# A nanobody against a DUF1255 family protein

An arginine on an N-terminal strand marks this site on the target, a DUF1255 family protein from Bacteroidota. The binder is a 124-residue nanobody whose CDR3 loop gathers acidic and polar groups around that charge. Every structure and binding effect described here is computed, not measured.

Target sequence: MFKLRRYHGDRVQSLTYEQNGEAASVGIMSPGEYEFGAMEKETTTVCSGEIAVKVGNETEWKTYKKGETFVVPSHTNFKMKVTGMSTYFCKYGE

Starting binder: EVQLVESGGGVVQPGGSLRLSCAASGFTISRYVMYWYRQAAGIERELIAAIGFSGNTYYVDSVKGRFTISRDNSENTMYLQMNSLRAEDTGLYYCARSLDGRRYLGSSENIDSWGQGTLVTVSS

Predicted structure:
């Protein structure tokens, strides 16, 4: 079973599911800048497009392209910014 | 098949304490992010506290130092110890679960299941 997640007026949506006992999601982002919080560690791989990320108190955007992965530690707020339609895969937890 | 059953609510005077329980069935609580939310009359449910896969905890500022979230994995039960209660703490308290811990500020959209709620009334 999977669950639909809707963020920021549907400008970001994902499907969250469990595989092999671990939570994961696939998501799509419209152009924009978005803020989220991570209760659990998030390991995210860009599937298409490009995603710029600021994790926690970082002051500089870091841009990730198709196939690249970034990590958000547990209990950490983060921002994502995209200028074109972008997609990602995210694993939750250690 | 998934059930969350809250208990332990009641009437208490300001400054008093209550311990809420959330008994879970149909799933293992340590594999989910577990939450306590509260709802005062006429207001949207608000996040109070959360406990993650590893037992890591989070509290909103208004309850820090007064409330403690915990769980007992062998009993598949989550708890909320509430101390130094105030009239503003009056409301329906819900336990909730989510597969992921991604928060969208001001929203309960990531909640997969809710309990029925247990009422806490703080009055003199």
């Amino acid at each position: 079973m999977f669950k639909l997640r809707r963020y920021h007026g549907d400008r970001v949506q994902s499907l969250t599911y469990e595989q092999n006992g671990e939570a994961a999601s696939v998501g799509i982002m419209s152009p924009g800048e978005y803020e989220f919080g991570a209760m659990e560690k998030e390991t995210t791989t860009v599937c298409s497009g490009e995603i710029a990320v600021k994790v926690g108190n970082e002051t500089e955007w870091k841009t990730y392209k198709k196939g690249e992965t970034f990590v958000v530690p547990s209990h950490t707020n983060f921002k994502m910014k995209v200028t074109g339609m972008s997609t990602y895969f995210c694993k939750y937890g250690e | 098949e998934v059930q969350l059953v809250e208990s332990g609510g009641g009437v208490v005077q300001p400054g008093g304490s209550l311990r809420l329980s959330c008994a879970a069935s149909g799933f293992t609580i340590s594999r989910y992010v577990m939450y306590w939310y509260r709802q005062a009359a006429g207001i949207e449910r608000e996040l109070i506290a959360a406990i993650g896969f590893s037992g890591n905890t989070y509290y909103v500022d208004s309850v820090k130092g007064r409330f403690t979230i915990s769980r007992d994995n062998s009993e598949n039960t989550m708890y909320l110890q509430m101390n130094s209660l105030r009239a503003e703490d009056t409301g329906l308290y819900y336990c909730a679960r989510s597969l992921d811990g991604r928060r969208y500020l001001g929203s309960s959209e990531n909640i997969d299941s809710w309990g029925q709620g247990t009422l806490v009334t703080v009055s003199s």

Numbering runs sequentially along each chain, not by an antibody scheme. Each mutant is built on and compared with the template, meaning the best design so far.

## CDR3 at target R5 and Y7

Mutant 1 carries D100N and Y104F, and its predicted binding is weaker than the template's. Binder D100 forms a salt bridge with target R5, hydrogen-bonds to target T16 and rests against target Y92. Binder Y104 lies on target Y7 and H8 and hydrogen-bonds to the H8 backbone. The changes nearly preserve shape but remove a charge and a hydroxyl. Either loss could matter, and no reliable bound structure emerges to separate them.

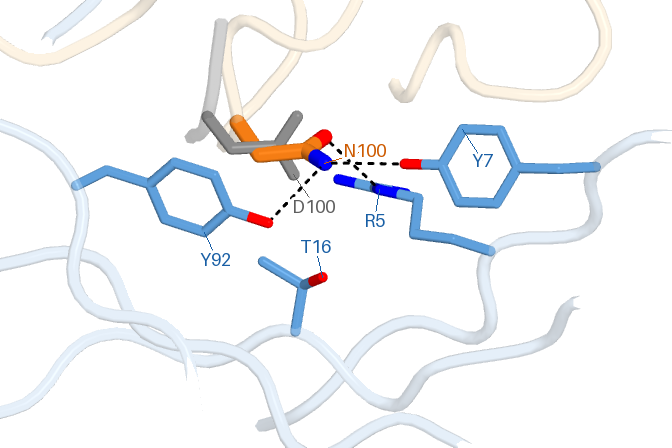
D100N beside target R5, Y7, T16 and Y92, with the old side chain gray, the new one orange and target residues blue. These views use one predicted model apiece and draw its polar contacts as dashes; the text follows the consensus of the predictions, so the two can differ.

Against the target, mutant 2, S54D with N110D, is predicted to perform far worse than the template. Binder S54, in CDR2, only grazes target E40, while binder N110 hydrogen-bonds to target R5 and Y7. The mutant's placement is uncertain, so repulsion between the new D54 and target E40 is only a possibility.

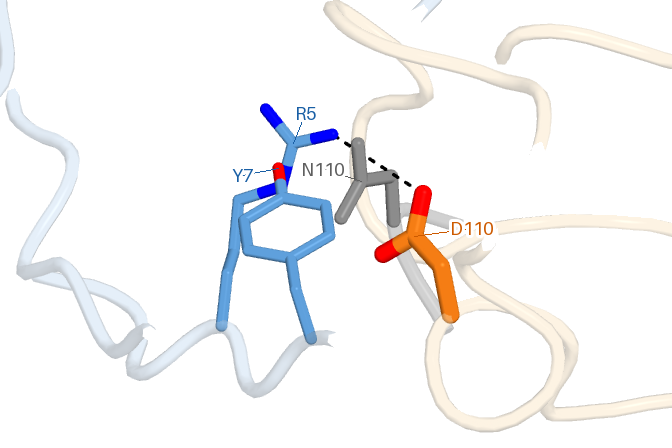
N110D with target R5 and Y7.

In silico, the affinity of mutant 3, V33Y with Y104M, declines steeply. Binder V33, in CDR1, sits against target M39, where a tyrosine may be too large. Methionine at binder position 104 offers target Y7 and H8 neither a ring nor a hydroxyl. No dependable complex shows which change costs more.

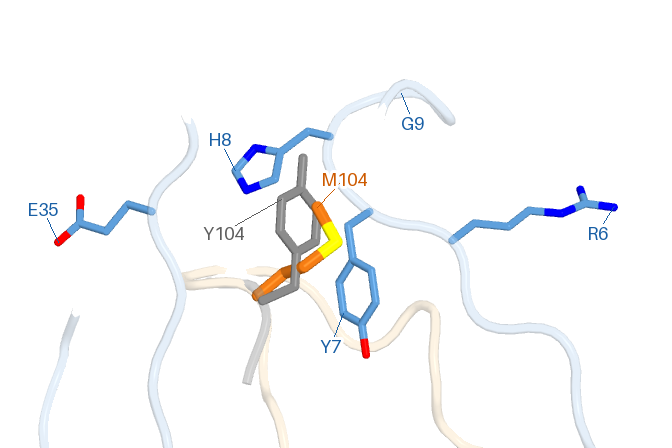
Y104M among target R6, Y7, H8, G9 and E35.

## The pocket around target E42 and its rim

For mutant 4, S98N with R102I, the computed effect on binding is strongly unfavorable. Binder S98 hydrogen-bonds to target R5. Binder R102 reaches among target Y7, F36 and F78, forms a salt bridge with target E42 and hydrogen-bonds to target Y88. An aromatic pocket containing an acid suits arginine, whereas isoleucine lacks both reach and charge. The new contacts cannot be assigned, and S98N may share the cost.

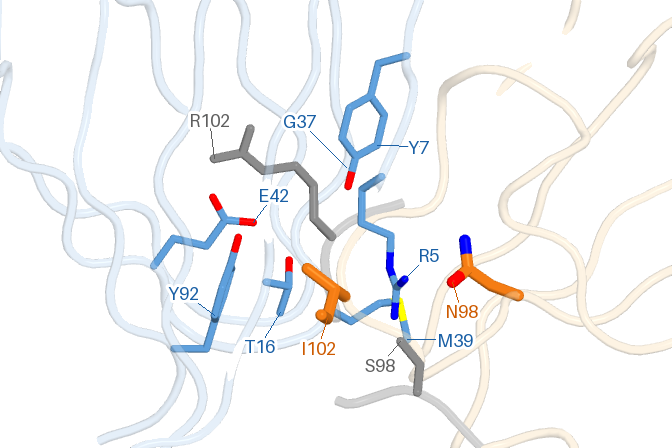
R102I and S98N with target R5, Y7, M39 and E42.

If V33M and R102K are applied, as in mutant 5, binding is expected to drop sharply. Lysine keeps the positive charge but lacks the flat guanidinium group that can lie against rings while donating hydrogen bonds. Charge alone may not satisfy the pocket. However, the binder also gains bulk beside target M39, and the bound arrangement is unresolved.

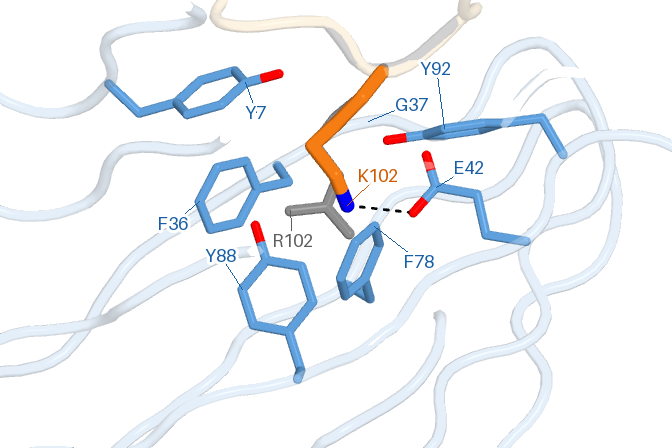
R102K with target Y7, F36, E42, F78 and Y88.

Mutant 6 combines N56L and Y104W, and its modelled binding is much weaker than the template's. Binder N56, in CDR2, hydrogen-bonds to the backbone of target M39, which a leucine side chain cannot do. Tryptophan keeps binder position 104 aromatic but enlarges it and removes the hydroxyl. Lost backbone bonds are a plausible cause, though no trustworthy structure confirms it.

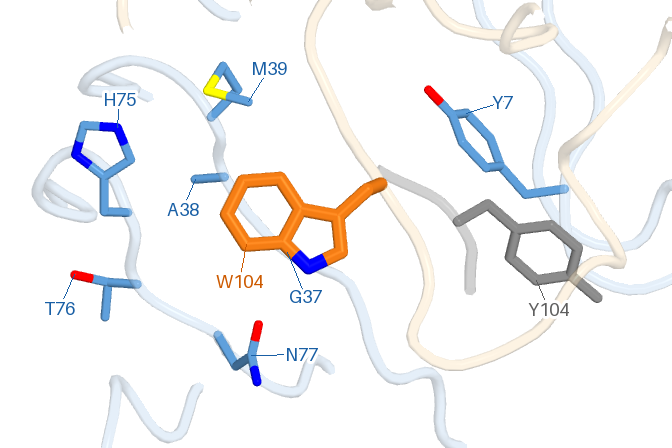
Y104W with target Y7, G37, M39, H75 and N77.

Mutant 7, L99P with Y104T, performs far worse than the template in the prediction. Binder L99 leans on target T16 and Y17, and proline would shorten that contact and constrain CDR3. Threonine is probably too small to cover target Y7 and H8 as tyrosine does. The binder finds no convincing position, so both explanations are inferences.

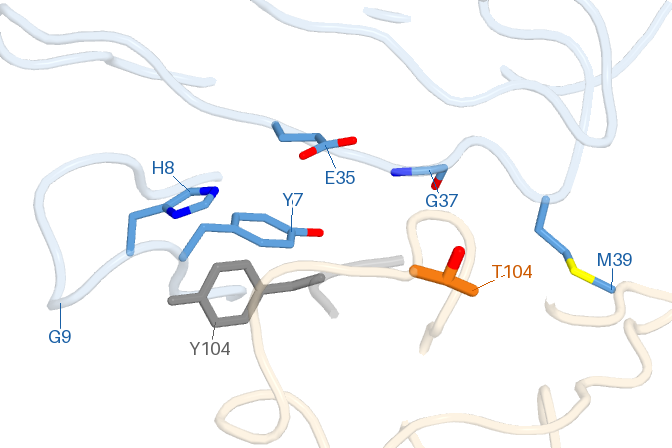
Y104T with target Y7, H8, G9 and E35.

The computed affinity of mutant 8, L99Q with R102L, falls far below the template's. A nonpolar contact with target T16 and Y17 is exchanged for a polar side chain, and the partner of target E42 loses its charge. Both seem poor chemical matches, although the mutant's geometry remains uncertain.

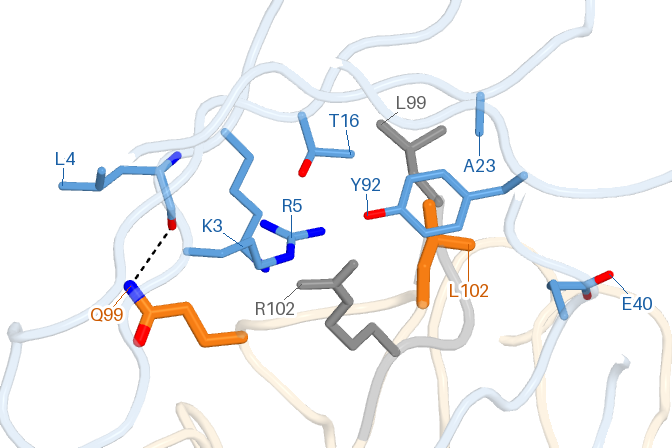
R102L and L99Q with target R5, T16, A23, E40 and Y92.

## The edge from target G37 to E40

For mutant 9, T57I with R103H, the predicted effect on binding is favorable. Binder position 57 only brushes target M39 and H75, before and after. Binder H103 keeps the backbone pairing and packing that R103 has with target G37, and trades a hydrogen bond to target N77 for one to the G37 backbone.

Elsewhere, binder Y32 and S54 gain hydrogen bonds to target E18 and E40, respectively. Target R5 gains packing from binder E109 but loses that of binder N110, along with its bond to binder S98. The compact histidine may fit this strand edge better, but neither change is isolated. Both enter the template.

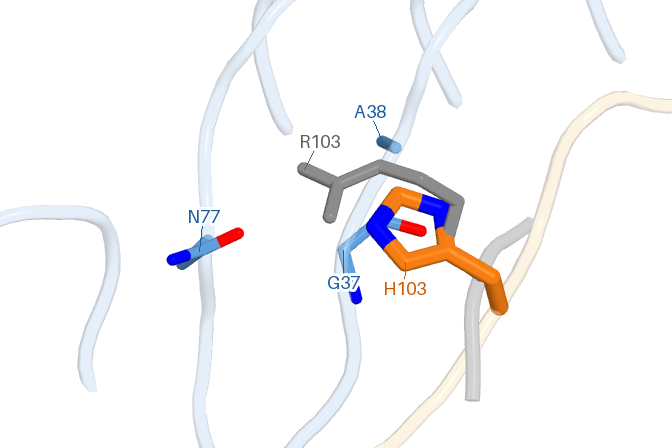
R103H with target G37, A38 and N77.

With N56T and D100N applied in mutant 10, binding is predicted to go down. Binder T56 touches target M39 but gives up the asparagine's bond to that backbone and its contact with target H75. Binder N100 hydrogen-bonds to target R5, Y7 and Y92, yet the salt bridge is gone. Binder E109 also loses its contacts with target R5 and R6, while binder R31 replaces Y32 as the partner of target E18. Neutral hydrogen bonds may not make up for the charge pair.

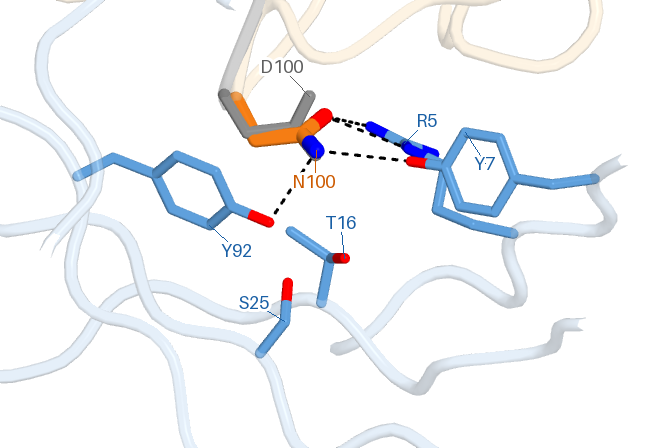
D100N with target R5, Y7, T16, S25 and Y92.

Mutant 11 carries D100L and G101L, and its predicted binding is far weaker than the template's. Leucine at binder position 100 cannot balance the charge of target R5. Binder G101 pairs backbone to backbone with target M39, a close approach that probably leaves little room for a side chain. The modelled complex is too uncertain to check this.

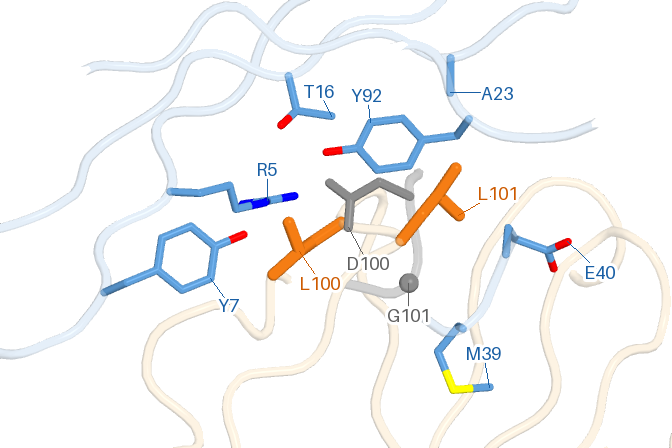
G101L and D100L with target R5, T16, M39, E40 and Y92.

## The flanks at target R5 and E40

Against the target, mutant 12, I51Y with S98K, is predicted to perform better than the template. Binder position 51 stays at the fringe of target M39. Binder K98 lies against target R5, which serine hardly reaches in the template, although this brings like charges close.

Binder L99 and R102 gain contacts with target A23 and F78, respectively. Meanwhile, binder Y32 loses its bond to target E18, binder H103 loses its added bond to target G37, and binder E109 leaves target R5 and nears the like-charged target D10. These mixed contacts do not clearly explain the gain. Both changes are carried forward.

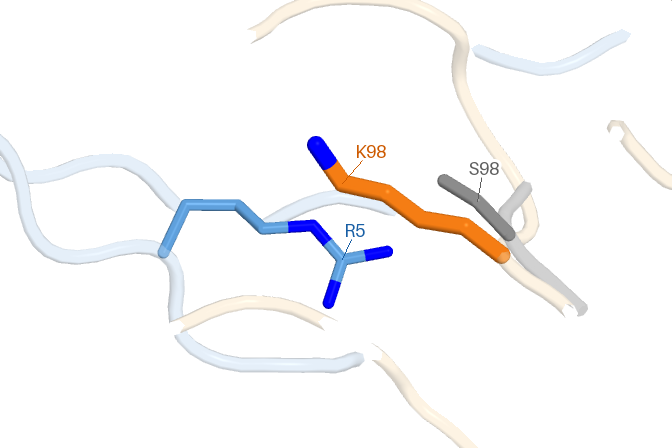
S98K with target R5.

In silico, affinity declines sharply for mutant 13, F53R with G101R. Binder F53, in CDR2, spreads over target E40, Y92 and G93. Arginine there might seem a match for the glutamate, but it sacrifices the ring, and arginine at binder position 101 may crowd target M39. No credible bound structure is available to test either idea.

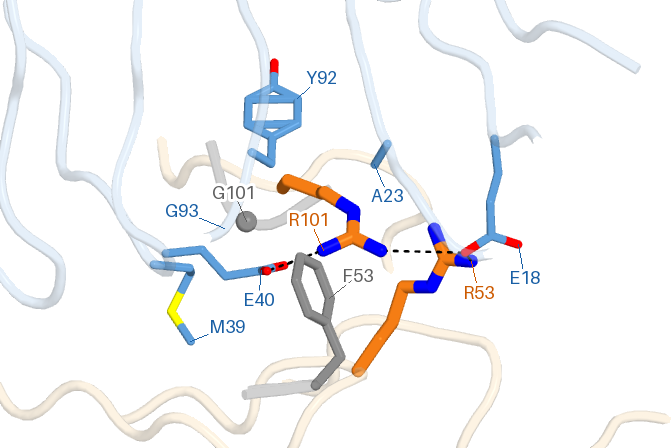
G101R and F53R with target E18, M39, E40, Y92 and G93.

For mutant 14, S54H with N110Q, the modelled effect on binding is strongly unfavorable. Binder Q110 retains the asparagine's contacts with target R5 and R6. Binder H54 loses the serine's hydrogen bonds to target E40 and rests on target G93 and E94 instead. Packing on target A23 and F78 also disappears. The contacts point toward position 54, without proving it responsible.

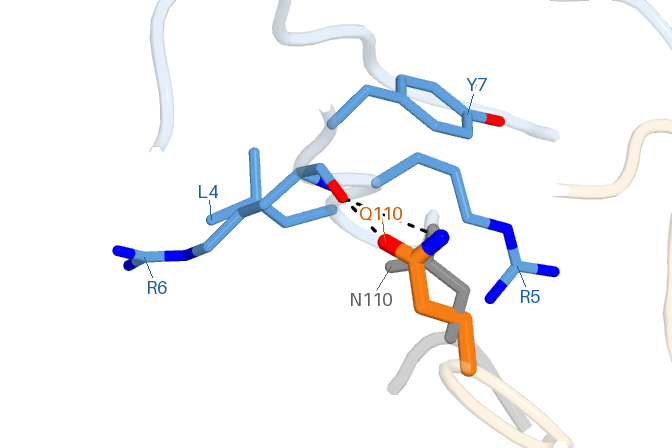
N110Q with target L4, R5, R6 and Y7.

If F53W and R102Q are applied, giving mutant 15, binding is expected to fall a long way. Binder W53 keeps target E40 and Y92 but loses G93. Binder Q102 still meets target Y7 and F36, but misses F78 and offers E42 a hydrogen bond in place of a salt bridge. The shorter, neutral side chain likely fills the pocket poorly, and renewed packing of binder V33 on target M39 does not compensate.

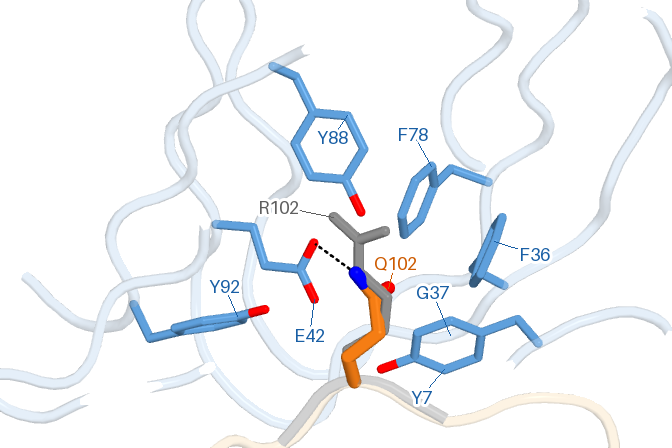
R102Q with target Y7, F36, E42, F78 and Y88.

Mutant 16 pairs L99T with D112W, and its computed binding is much weaker than the template's. Binder L99 covers target T16, Y17 and A23, while binder D112 touches target K3 and forms a salt bridge with target R5. Threonine offers less nonpolar surface, and tryptophan removes an acid from a basic patch. Either may contribute, but the mutant cannot be placed reliably.

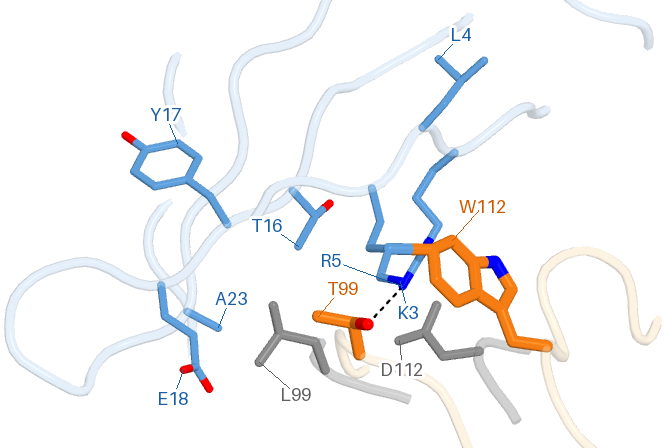
L99T and D112W with target K3, R5, T16, Y17 and A23.

## CDR3 beside target G37

Mutant 17, V33I with H103R, is predicted to perform worse than the template. Binder I33 presses on target E40, which valine only skims. Binder R103 keeps the pairing with target G37 and recovers its bond to target N77, and target H75 passes from binder Y58 to binder N56. The contacts do not explain the decline, though it is consistent with a preference for histidine at binder position 103.

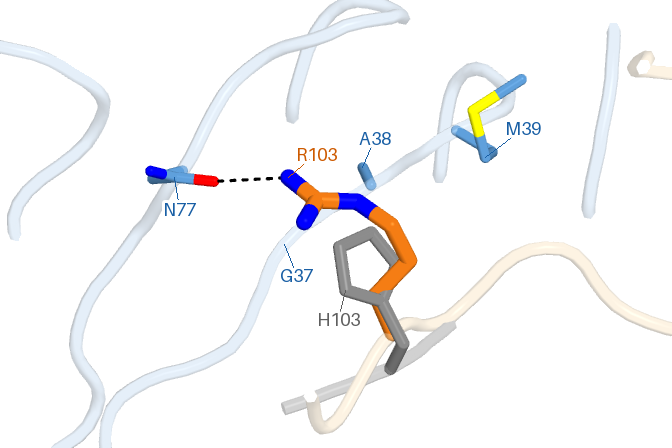
H103R with target G37, A38, M39 and N77.

The computed affinity of mutant 18, K98P with H103L, drops far below the template's. Proline removes the lysine that lies against target R5 and may distort the base of CDR3. Leucine could in principle keep the backbone pairing with target G37, but no settled complex shows whether it does.

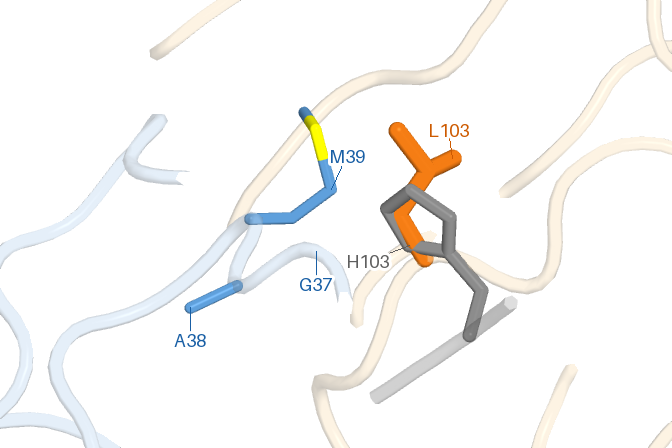
H103L with target G37, A38 and M39.

## The whole interface

The best design is mutant 12, which carries I51Y, T57I, S98K and R103H. Its predicted binding is far better than the starting binder's, and its interface is modelled with moderate confidence.

Final binder: EVQLVESGGGVVQPGGSLRLSCAASGFTISRYVMYWYRQAAGIERELIAAYGFSGNIYYVDSVKGRFTISRDNSENTMYLQMNSLRAEDTGLYYCARKLDGRHYLGSSENIDSWGQGTLVTVSS

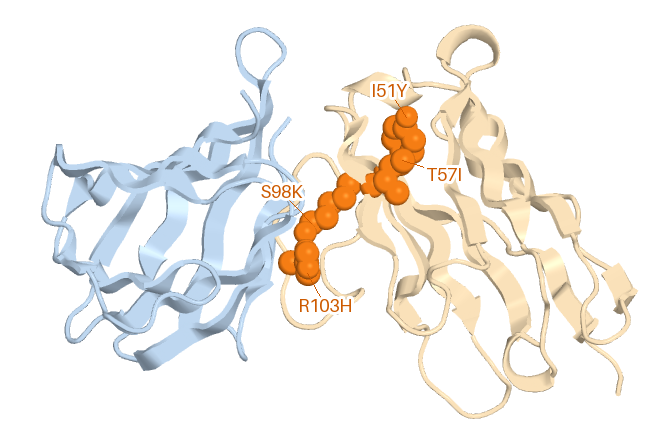
The final complex, with the target pale blue, the binder pale orange and side chains that differ from the start as orange spheres.

Because the changes come in pairs, preferences at single positions are inferences. The predictions favor an interface carried by CDR3, with binder R102 in the aromatic pocket at target E42 and binder acids D100 and D112 at target R5. Along target G37 to M39, they favor backbone pairing through binder G101 and H103. On either side, they favor nonpolar binder L99 against target T16, Y17 and A23, and binder Y104 over target Y7 and H8.

In CDR2, the favored residues are aromatic F53 and small, polar S54 at target E40, with N56 retained nearby. The predicted gains come from changes around these core contacts, in the binder pairs I57 with H103 and Y51 with K98, the latter despite a neighboring like charge. The predictions argue against replacing binder R102, even with lysine, neutralizing the acids at target R5, adding bulk at binder positions 33 or 101, exchanging binder Y104, or putting proline at binder positions 98 or 99.